# An antibody Fv against a Scalindua thioredoxin-like fold protein

The target, a thioredoxin-like fold domain-containing protein from Scalindua: MSRKRKIEIFTSGCYLCDEAVKLVESIACDSCEVSVYNLNNEGQDKAMTYGIGSVPTVVVDGKIADCCRQGKVSKSDIMAAGIGRTIS

The starting antibody Fv: VH: EVQLVESGGGLVKPGGSLKLSCTASGFTFDIHAMSWVRQTPEKRLEWVAFILVSDGLSYYPDTVKGRFTISRDNAENTLYLQMSSLKSEDTAIYYCARNGPARLDYWGLGTTLTVSS VL: DIQMTQSPSSLSASLGGRVTITCKASQDIDDYLAWYQHKPGKGPRLLIHYASTLEPGIPSRFSGSGSGRDYSFSISNLEPEDVATYYCLQVSGLLSFGAGTKLELK

In silico complex, binder last:
Amino acid sequence: MSRKRKIEIFTSGCYLCDEAVKLVESIACDSCEVSVYNLNNEGQDKAMTYGIGSVPTVVVDGKIADCCRQGKVSKSDIMAAGIGRTIS
Amino acid sequence: EVQLVESGGGLVKPGGSLKLSCTASGFTFDIHAMSWVRQTPEKRLEWVAFILVSDGLSYYPDTVKGRFTISRDNAENTLYLQMSSLKSEDTAIYYCARNGPARLDYWGLGTTLTVSS
Amino acid sequence: DIQMTQSPSSLSASLGGRVTITCKASQDIDDYLAWYQHKPGKGPRLLIHYASTLEPGIPSRFSGSGSGRDYSFSISNLEPEDVATYYCLQVSGLLSFGAGTKLELK
């Protein structure tokens, strides 16, 4: 029951942020729990807890994924972070 | 190259106000959170303000909450710190710093505030 | 608020020697810890992030280790340019620094 992969996306509503959200949502597994935080509205306490320094940023199971450096996100980087895989 | 240049420090009497500025270059300013950190005369480093990528999303320690306001102008690549009700314990070198993933990765040279009668 | 206890407050060591500085957090910070070098007239310099990851361009004689609440930073083969004050920073919550360690050469 605690085998869901938790994916949290921190955004500011920028174009690159919207592209990152679409990409993550398109490849997230059935057992993935995806949450999107627009930091203009919510998630500010979590951003502080995770040490978010830029947007977009994707957090997988409580750790910042390396996929989002320079504000660009690729399908291969997201897959390497485990976003499309179920946890066995 | 990433550069952060602080300005606006000076000598202020207790109860006074001062606004610091930090001009950023060499990176995309509006996708980075920014911080102000100060070094006291005792050489302690103290975080004093944090702002997320947009104006109005800011955080402060209790020591300065209600007296300090961090803000940013993303069109001008500039970070600000408005300080009011200044106390002698606010005397410090104030650094502008860029937030990276779980770190402050670039810092300016600092600007000095002295609060004295 | 997370308190960082940094020890020692000062060190004196010989060229070519090794020193170790520790930081203890008041709660588990899950490796969200960075180490900084600070020299007068300059901004602090990031050396290590995520407790043990060396920044590009930093010599390998600098190292970090630890987990949970307990973290260590070491400099081996001490050189004259290592004279500085060193700080840890936790980034698991609202940012807080250790009190600093002043390193001098004998």

The site centred on the target loop from Gly51 to Val55, whose backbone formed hydrogen bonds with the backbones of H:Ile31, H:Ala33 and H:Ala102. Beside it, a helix presented Gln44 and Met48 to CDR-H2 and Tyr50 to CDR-L1.

The prefixes H: and L: mark the binder's heavy and light chains, and unprefixed residues belong to the target. Numbering is sequential along each chain. All structures and binding outcomes were computed predictions, not measurements.

## Candidate 1

After the edits H:phenylalanine 50 to isoleucine and H:tyrosine 59 to isoleucine, the binder showed a loss in predicted affinity. Both rings had rested against Met48, and H:Tyr59 had also hydrogen-bonded to the Gln44 backbone. Removing this aromatic cover from the methionine may have been costly, but the candidate could not be placed reliably on the target. The starting design remained the running best.

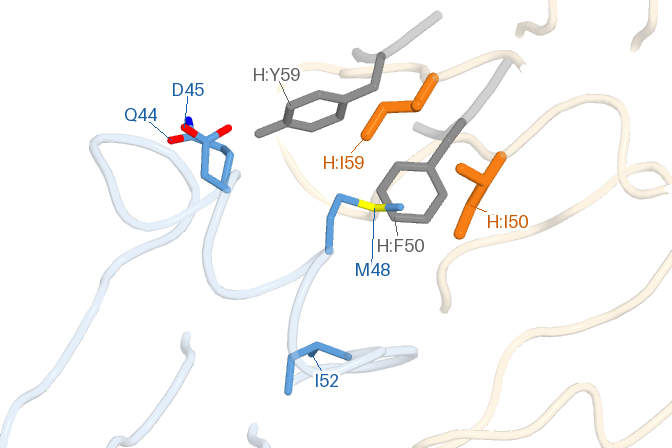
Isoleucines replacing H:Phe50 and H:Tyr59 near Gln44 and Met48, with old side chains gray, new ones orange and target residues blue. The close-ups each come from a single predicted structure, whose polar contacts are dashed; the discussion ignores those that don't recur across predictions.

## Candidate 2

With H:serine 54 to asparagine installed, the binder was predicted to be about equivalent to the running best. Either side chain hydrogen-bonded to Asn40, so the amide apparently repeated the hydroxyl's work. Serine stayed.

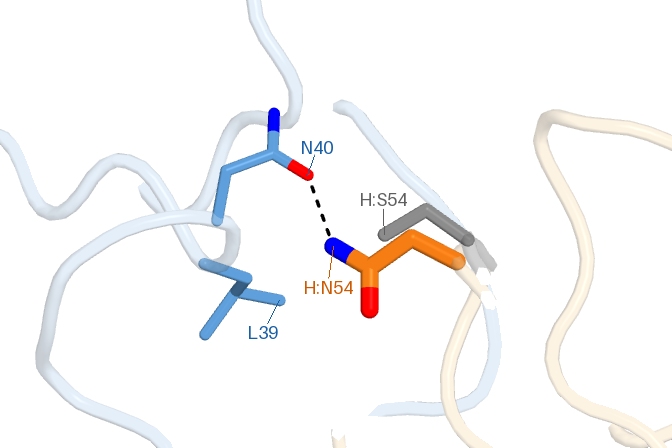
The edit H:serine 54 to asparagine, beside Leu39 and Asn40.

## Candidate 3

Together, H:alanine 33 to phenylalanine and H:glycine 100 to leucine rendered the modelled binder far stickier toward the target. H:Phe33 kept alanine's backbone hydrogen bond and packing with Gly53 while also reaching Leu39 and Ile52. H:Leu100, like the glycine, only grazed the loop. CDR-L3 engaged Met48 through a backbone hydrogen bond from L:Gly93 and packing by L:Leu94, although H:Val53 lost its packing against Val55, as did H:Leu57 against Gln44.

Burying a ring among aliphatic side chains was a plausible source of the gain, but neither edit was tested alone. Both were carried forward.

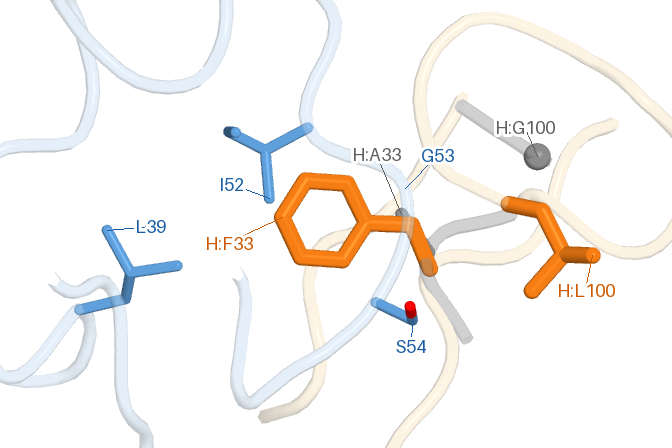
The edits H:alanine 33 to phenylalanine and H:glycine 100 to leucine, with Leu39, Ile52, Gly53 and Ser54.

## Candidate 4

In the presence of H:leucine 57 to asparagine and H:proline 101 to serine, predicted binding appeared enhanced. Leucine had merely brushed Gln44, whereas H:Asn57 lay against it and formed a hydrogen bond, as two amides readily can. H:Ser101 retained proline's contact with Ile64. Elsewhere, H:Phe33 reached Ser54, and H:Val53 met Ser12 and Val55. Either the polar match or a less constrained CDR-H3 could have helped, and both edits entered the running best.

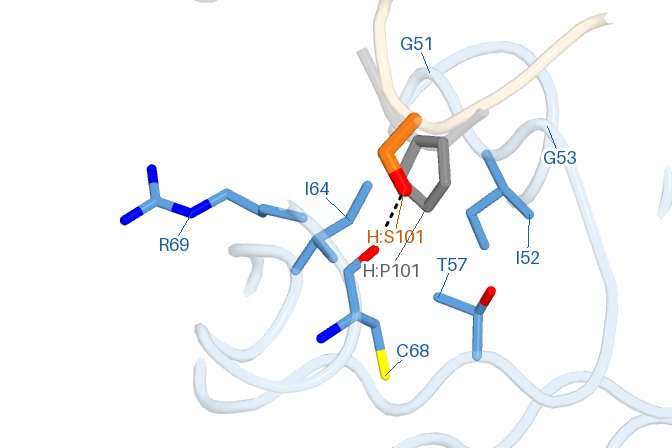
The edit H:proline 101 to serine, near Gly51, Ile64 and Arg69.

## Candidate 5

After H:arginine 103 to glutamate and L:tyrosine 50 to glutamate, computed affinity fell sharply. H:Glu103 formed a salt bridge with Arg69 where arginine had lacked a steady partner, and CDR-H3 gained contacts with Gly51 and Gly53. However, L:Glu50 gave up a faint contact with Ile64, L:Tyr32 let go of the target's Tyr50, and H:Asn57 no longer packed against Gln44. The new ion pair apparently could not repay these losses or the cost of desolvating carboxylates. Neither edit was kept.

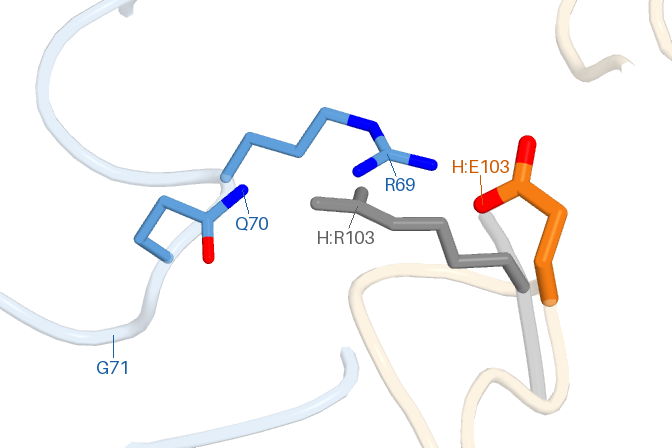
The edit H:arginine 103 to glutamate, with Arg69, Gln70 and Gly71.

## Candidate 6

With H:phenylalanine 33 to glutamine and L:histidine 49 to aspartate installed, the model gave a far inferior binder, which was set aside. The ring had touched Leu39, Ala47, Ile52, Gly53 and Ser54, while the framework histidine had made no lasting target contact. A polar amide probably suited that largely nonpolar patch poorly, though no dependable bound structure emerged and the aspartate may have contributed.

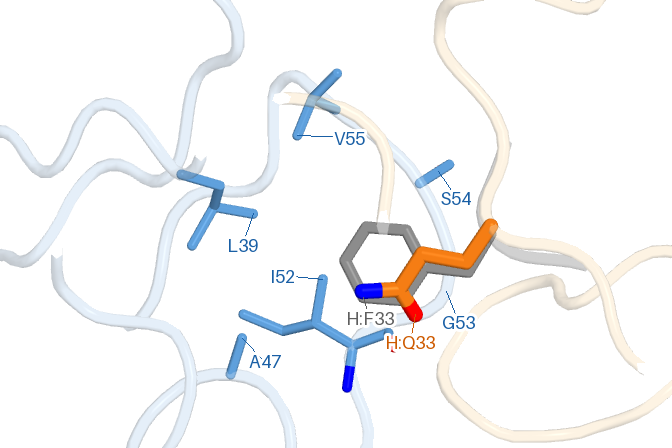
The edit H:phenylalanine 33 to glutamine, laid onto the earlier design's pose near Leu39, Ala47 and Ile52.

## Candidate 7

The edits H:isoleucine 31 to histidine and H:asparagine 57 to histidine left the modelled binder about as sticky as the running best. H:His31 preserved the backbone hydrogen bond and packing with Val55 and added Cys14 and Leu16, while H:His57 reproduced asparagine's interactions with Gln44. The additions may have been offset as H:Phe33 parted from Ser54 and H:Val53 from Ser12. The running best stood.

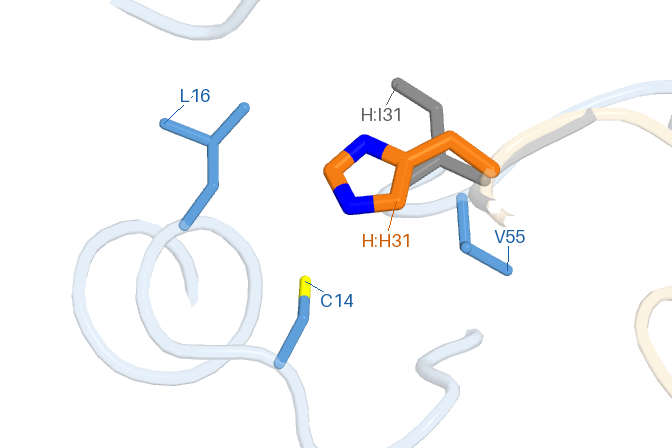
The edit H:isoleucine 31 to histidine, beside Cys14, Leu16 and Val55.

## Candidate 8

In the presence of H:tyrosine 59 to threonine and L:tyrosine 50 to glycine, predicted binding appeared greatly diminished. Threonine still met Met48, but glycine lost the light touch on Ile64. Packing also lapsed between H:Val53 and both Ser12 and Val55, and between H:Asn57 and Gln44, suggesting that the smaller residues had loosened the seating of CDR-H2. Both edits were dropped.

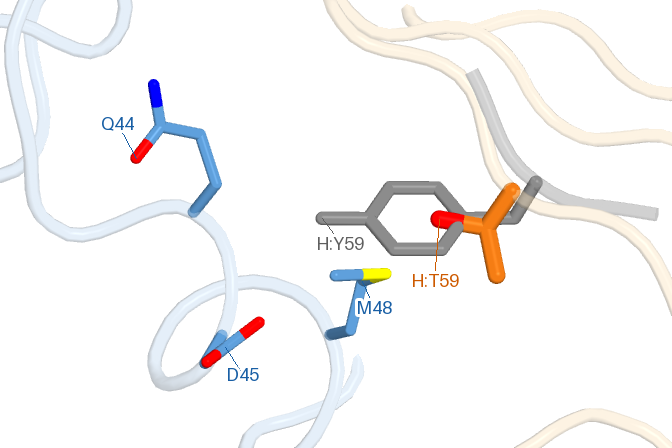
The edit H:tyrosine 59 to threonine, with Gln44, Asp45 and Met48.

## Candidate 9

After H:phenylalanine 33 to isoleucine and H:valine 53 to alanine, the binder showed a large loss in predicted affinity and was discarded. Both edits shrank side chains at the interface: the ring lying against Leu39 and Ile52, and the valine touching Ser12 and Val55. Nonpolar character may have been insufficient without the same reach, although the candidate's placement was too uncertain to confirm this.

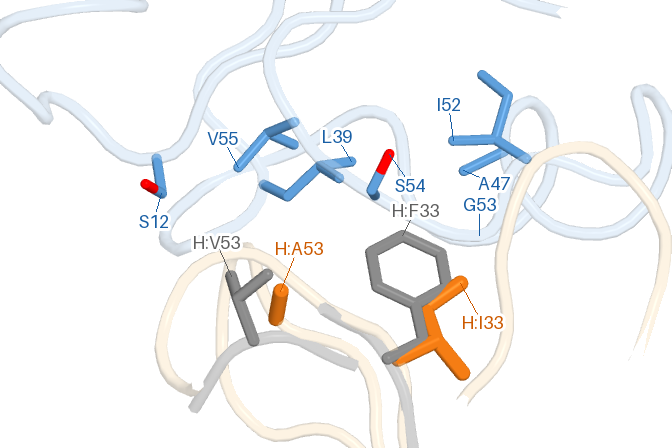
The edits H:phenylalanine 33 to isoleucine and H:valine 53 to alanine, laid onto the earlier design's pose near Ser12, Leu39, Ile52 and Val55.

## Candidate 10

With H:serine 101 to glycine and H:arginine 103 to tyrosine installed, the binder was predicted to be much inferior. Serine had rested on Ile64, and arginine had held no steady contact. Glycine might have made CDR-H3 too flexible, but without a trustworthy complex, contacts could not explain the result. The running best was retained.

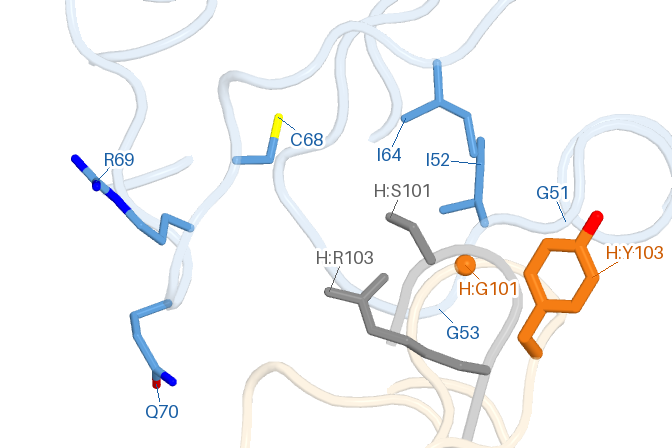
The edits H:serine 101 to glycine and H:arginine 103 to tyrosine, near Ile64, Arg69 and Gln70.

## Candidate 11

The edit L:tyrosine 32 to lysine rendered the binder stickier in the model. Lysine still lay against the target's Tyr50, but its hydrogen bond went to the backbone of Thr49 instead of that of Tyr50. Its methylene groups can cover an aromatic ring while its ammonium group reaches a carbonyl at a helix end, which may explain the gain. Although H:Phe33 lost contact with Ser54, this candidate became the running best.

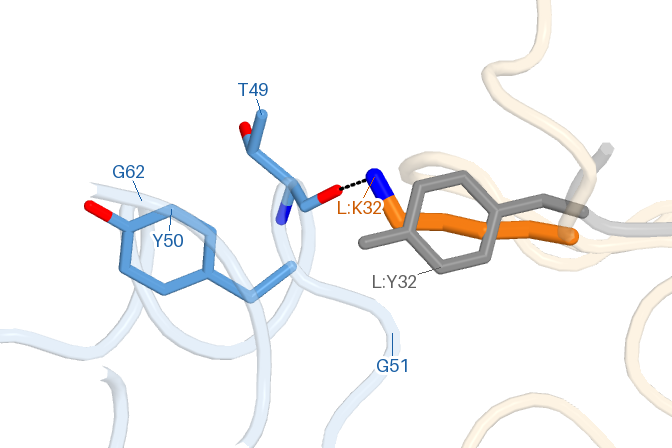
The edit L:tyrosine 32 to lysine, with Thr49, Tyr50, Gly51 and Gly62.

## Candidate 12

In the presence of H:serine 101 to alanine and L:serine 52 to aspartate, predicted binding appeared essentially unaffected. H:Ser101 had by now settled against Arg69, whereas alanine leaned on Ile64. Neither light-chain residue steadily engaged the target. One small contact seemingly replaced another, and the edits were not adopted.

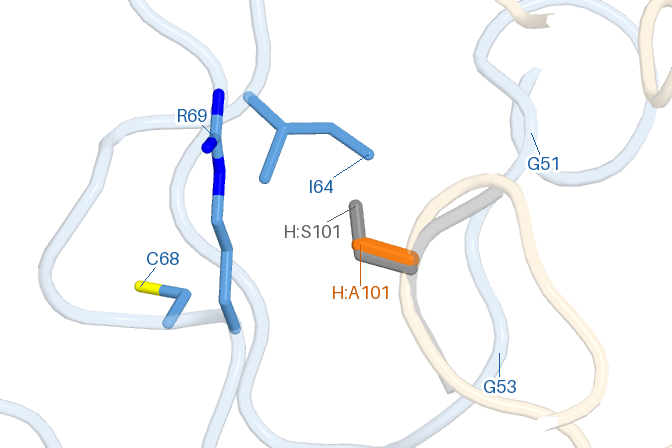
The edit H:serine 101 to alanine, near Ile64, Cys68 and Arg69.

## Candidate 13

After H:isoleucine 31 to aspartate and H:phenylalanine 33 to methionine, computed affinity dropped far below that of the running best. Aspartate maintained both interactions with Val55, while methionine held Ile52 and Gly53 but missed Leu39. H:Phe50 lost Met48 and H:Leu100 lost Gly71, though H:Arg103 gained a hydrogen bond to Gln70. Thinner packing and a charge beside nonpolar Val55 were both possible causes. Neither edit went forward.

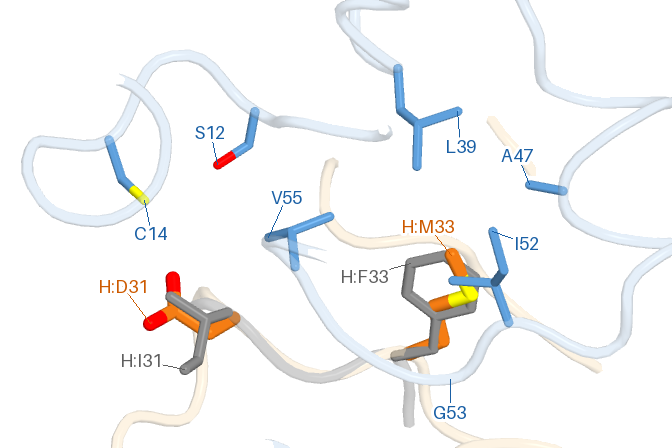
The edits H:isoleucine 31 to aspartate and H:phenylalanine 33 to methionine, with Leu39, Ile52 and Val55.

## Candidate 14

With H:isoleucine 31 to glutamate and H:tyrosine 59 to methionine installed, the prediction was for a far inferior binder. Glutamate kept the backbone hydrogen bond to Val55 but lost the packing. Methionine still touched Met48, and H:Leu52 gained Leu39. A carboxylate may again have been unwelcome near Val55, though the missing ring could also have mattered. The running best was unchanged.

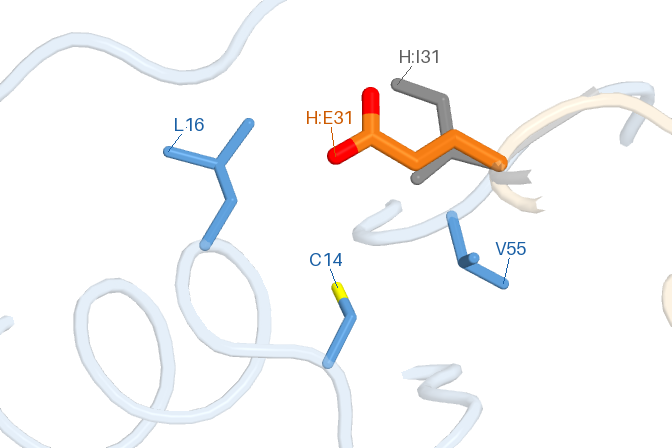
The edit H:isoleucine 31 to glutamate, beside Cys14, Leu16 and Val55.

## Candidate 15

Together, H:asparagine 57 to arginine and H:tyrosine 59 to glutamate made the modelled binder neither appreciably more nor less sticky. Arginine stayed against Gln44 but traded the hydrogen bond for a salt bridge with Asp45, while glutamate maintained contact with Met48. The tyrosine was thus replaceable in this setting, perhaps because the salt bridge compensated. The pair was not retained.

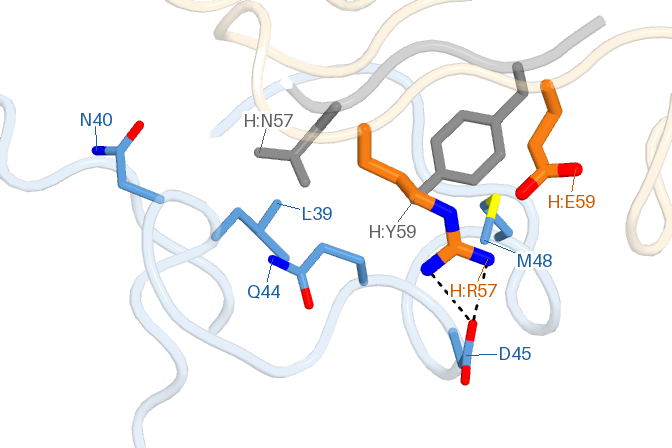
The edits H:asparagine 57 to arginine and H:tyrosine 59 to glutamate, with Gln44, Asp45 and Met48.

## Candidate 16

In the presence of H:phenylalanine 33 to leucine and H:serine 101 to glycine, predicted binding appeared severely diminished. Leucine held Gly53 but lost Leu39 and Ile52, and glycine relinquished Arg69, only skimming the target. H:Leu100 also lost Gly71. New packing and a hydrogen bond from L:Tyr50 to Ile64 apparently did not compensate, and both edits were rejected.

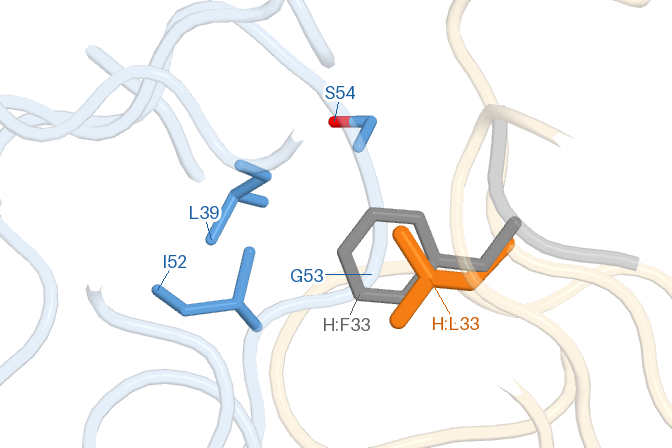
The edit H:phenylalanine 33 to leucine, with Leu39, Ile52, Gly53 and Ser54.

## The final design

Candidate 11 was the overall best, with predicted binding far better than at the start. It carried H:Phe33, H:Asn57, H:Leu100, H:Ser101 and L:Lys32, and its interface was modelled with confidence.

Its sequence: VH: EVQLVESGGGLVKPGGSLKLSCTASGFTFDIHFMSWVRQTPEKRLEWVAFILVSDGNSYYPDTVKGRFTISRDNAENTLYLQMSSLKSEDTAIYYCARNLSARLDYWGLGTTLTVSS VL: DIQMTQSPSSLSASLGGRVTITCKASQDIDDKLAWYQHKPGKGPRLLIHYASTLEPGIPSRFSGSGSGRDYSFSISNLEPEDVATYYCLQVSGLLSFGAGTKLELK

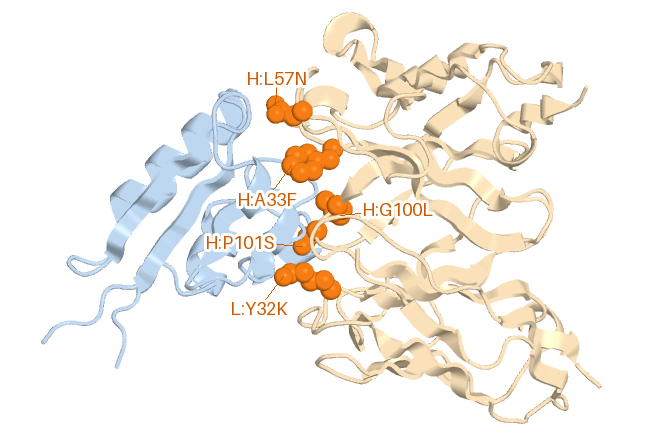
The final complex, with the target pale blue, the binder pale orange and side chains that differ from the start as orange spheres.

## What this target wants from a binder

The predictions favored backbone hydrogen bonds from H:Ile31, H:Phe33 and H:Ala102 to Val55, Gly53 and Gly51, surrounded by nonpolar packing. That meant a ring at H:33 spanning Leu39 and Ile52, uncharged residues at H:31 and H:53 beside Val55, and cover for Met48 from H:Phe50, H:Tyr59 and L:Leu94.

Around this core, they favored hydrogen-bonding side chains at H:54 and H:57 for Asn40 and Gln44, serine or alanine at H:101, and lysine at L:32 against Tyr50. Only the lysine's benefit was isolated by a single edit. H:Leu100 against Gly71, H:Arg103 and L:Tyr50 at Arg69, and a salt bridge from L:Asp30 to Lys63 completed the rim.

The predictions disfavored candidates with a non-aromatic residue at H:33, an acid at H:31, glycine at H:101, or replacements for H:Phe50, H:Arg103 or L:Tyr50, although each warning rested on paired edits. A new salt bridge or hydrogen bond was no assurance of better predicted binding when existing packing was lost along the way.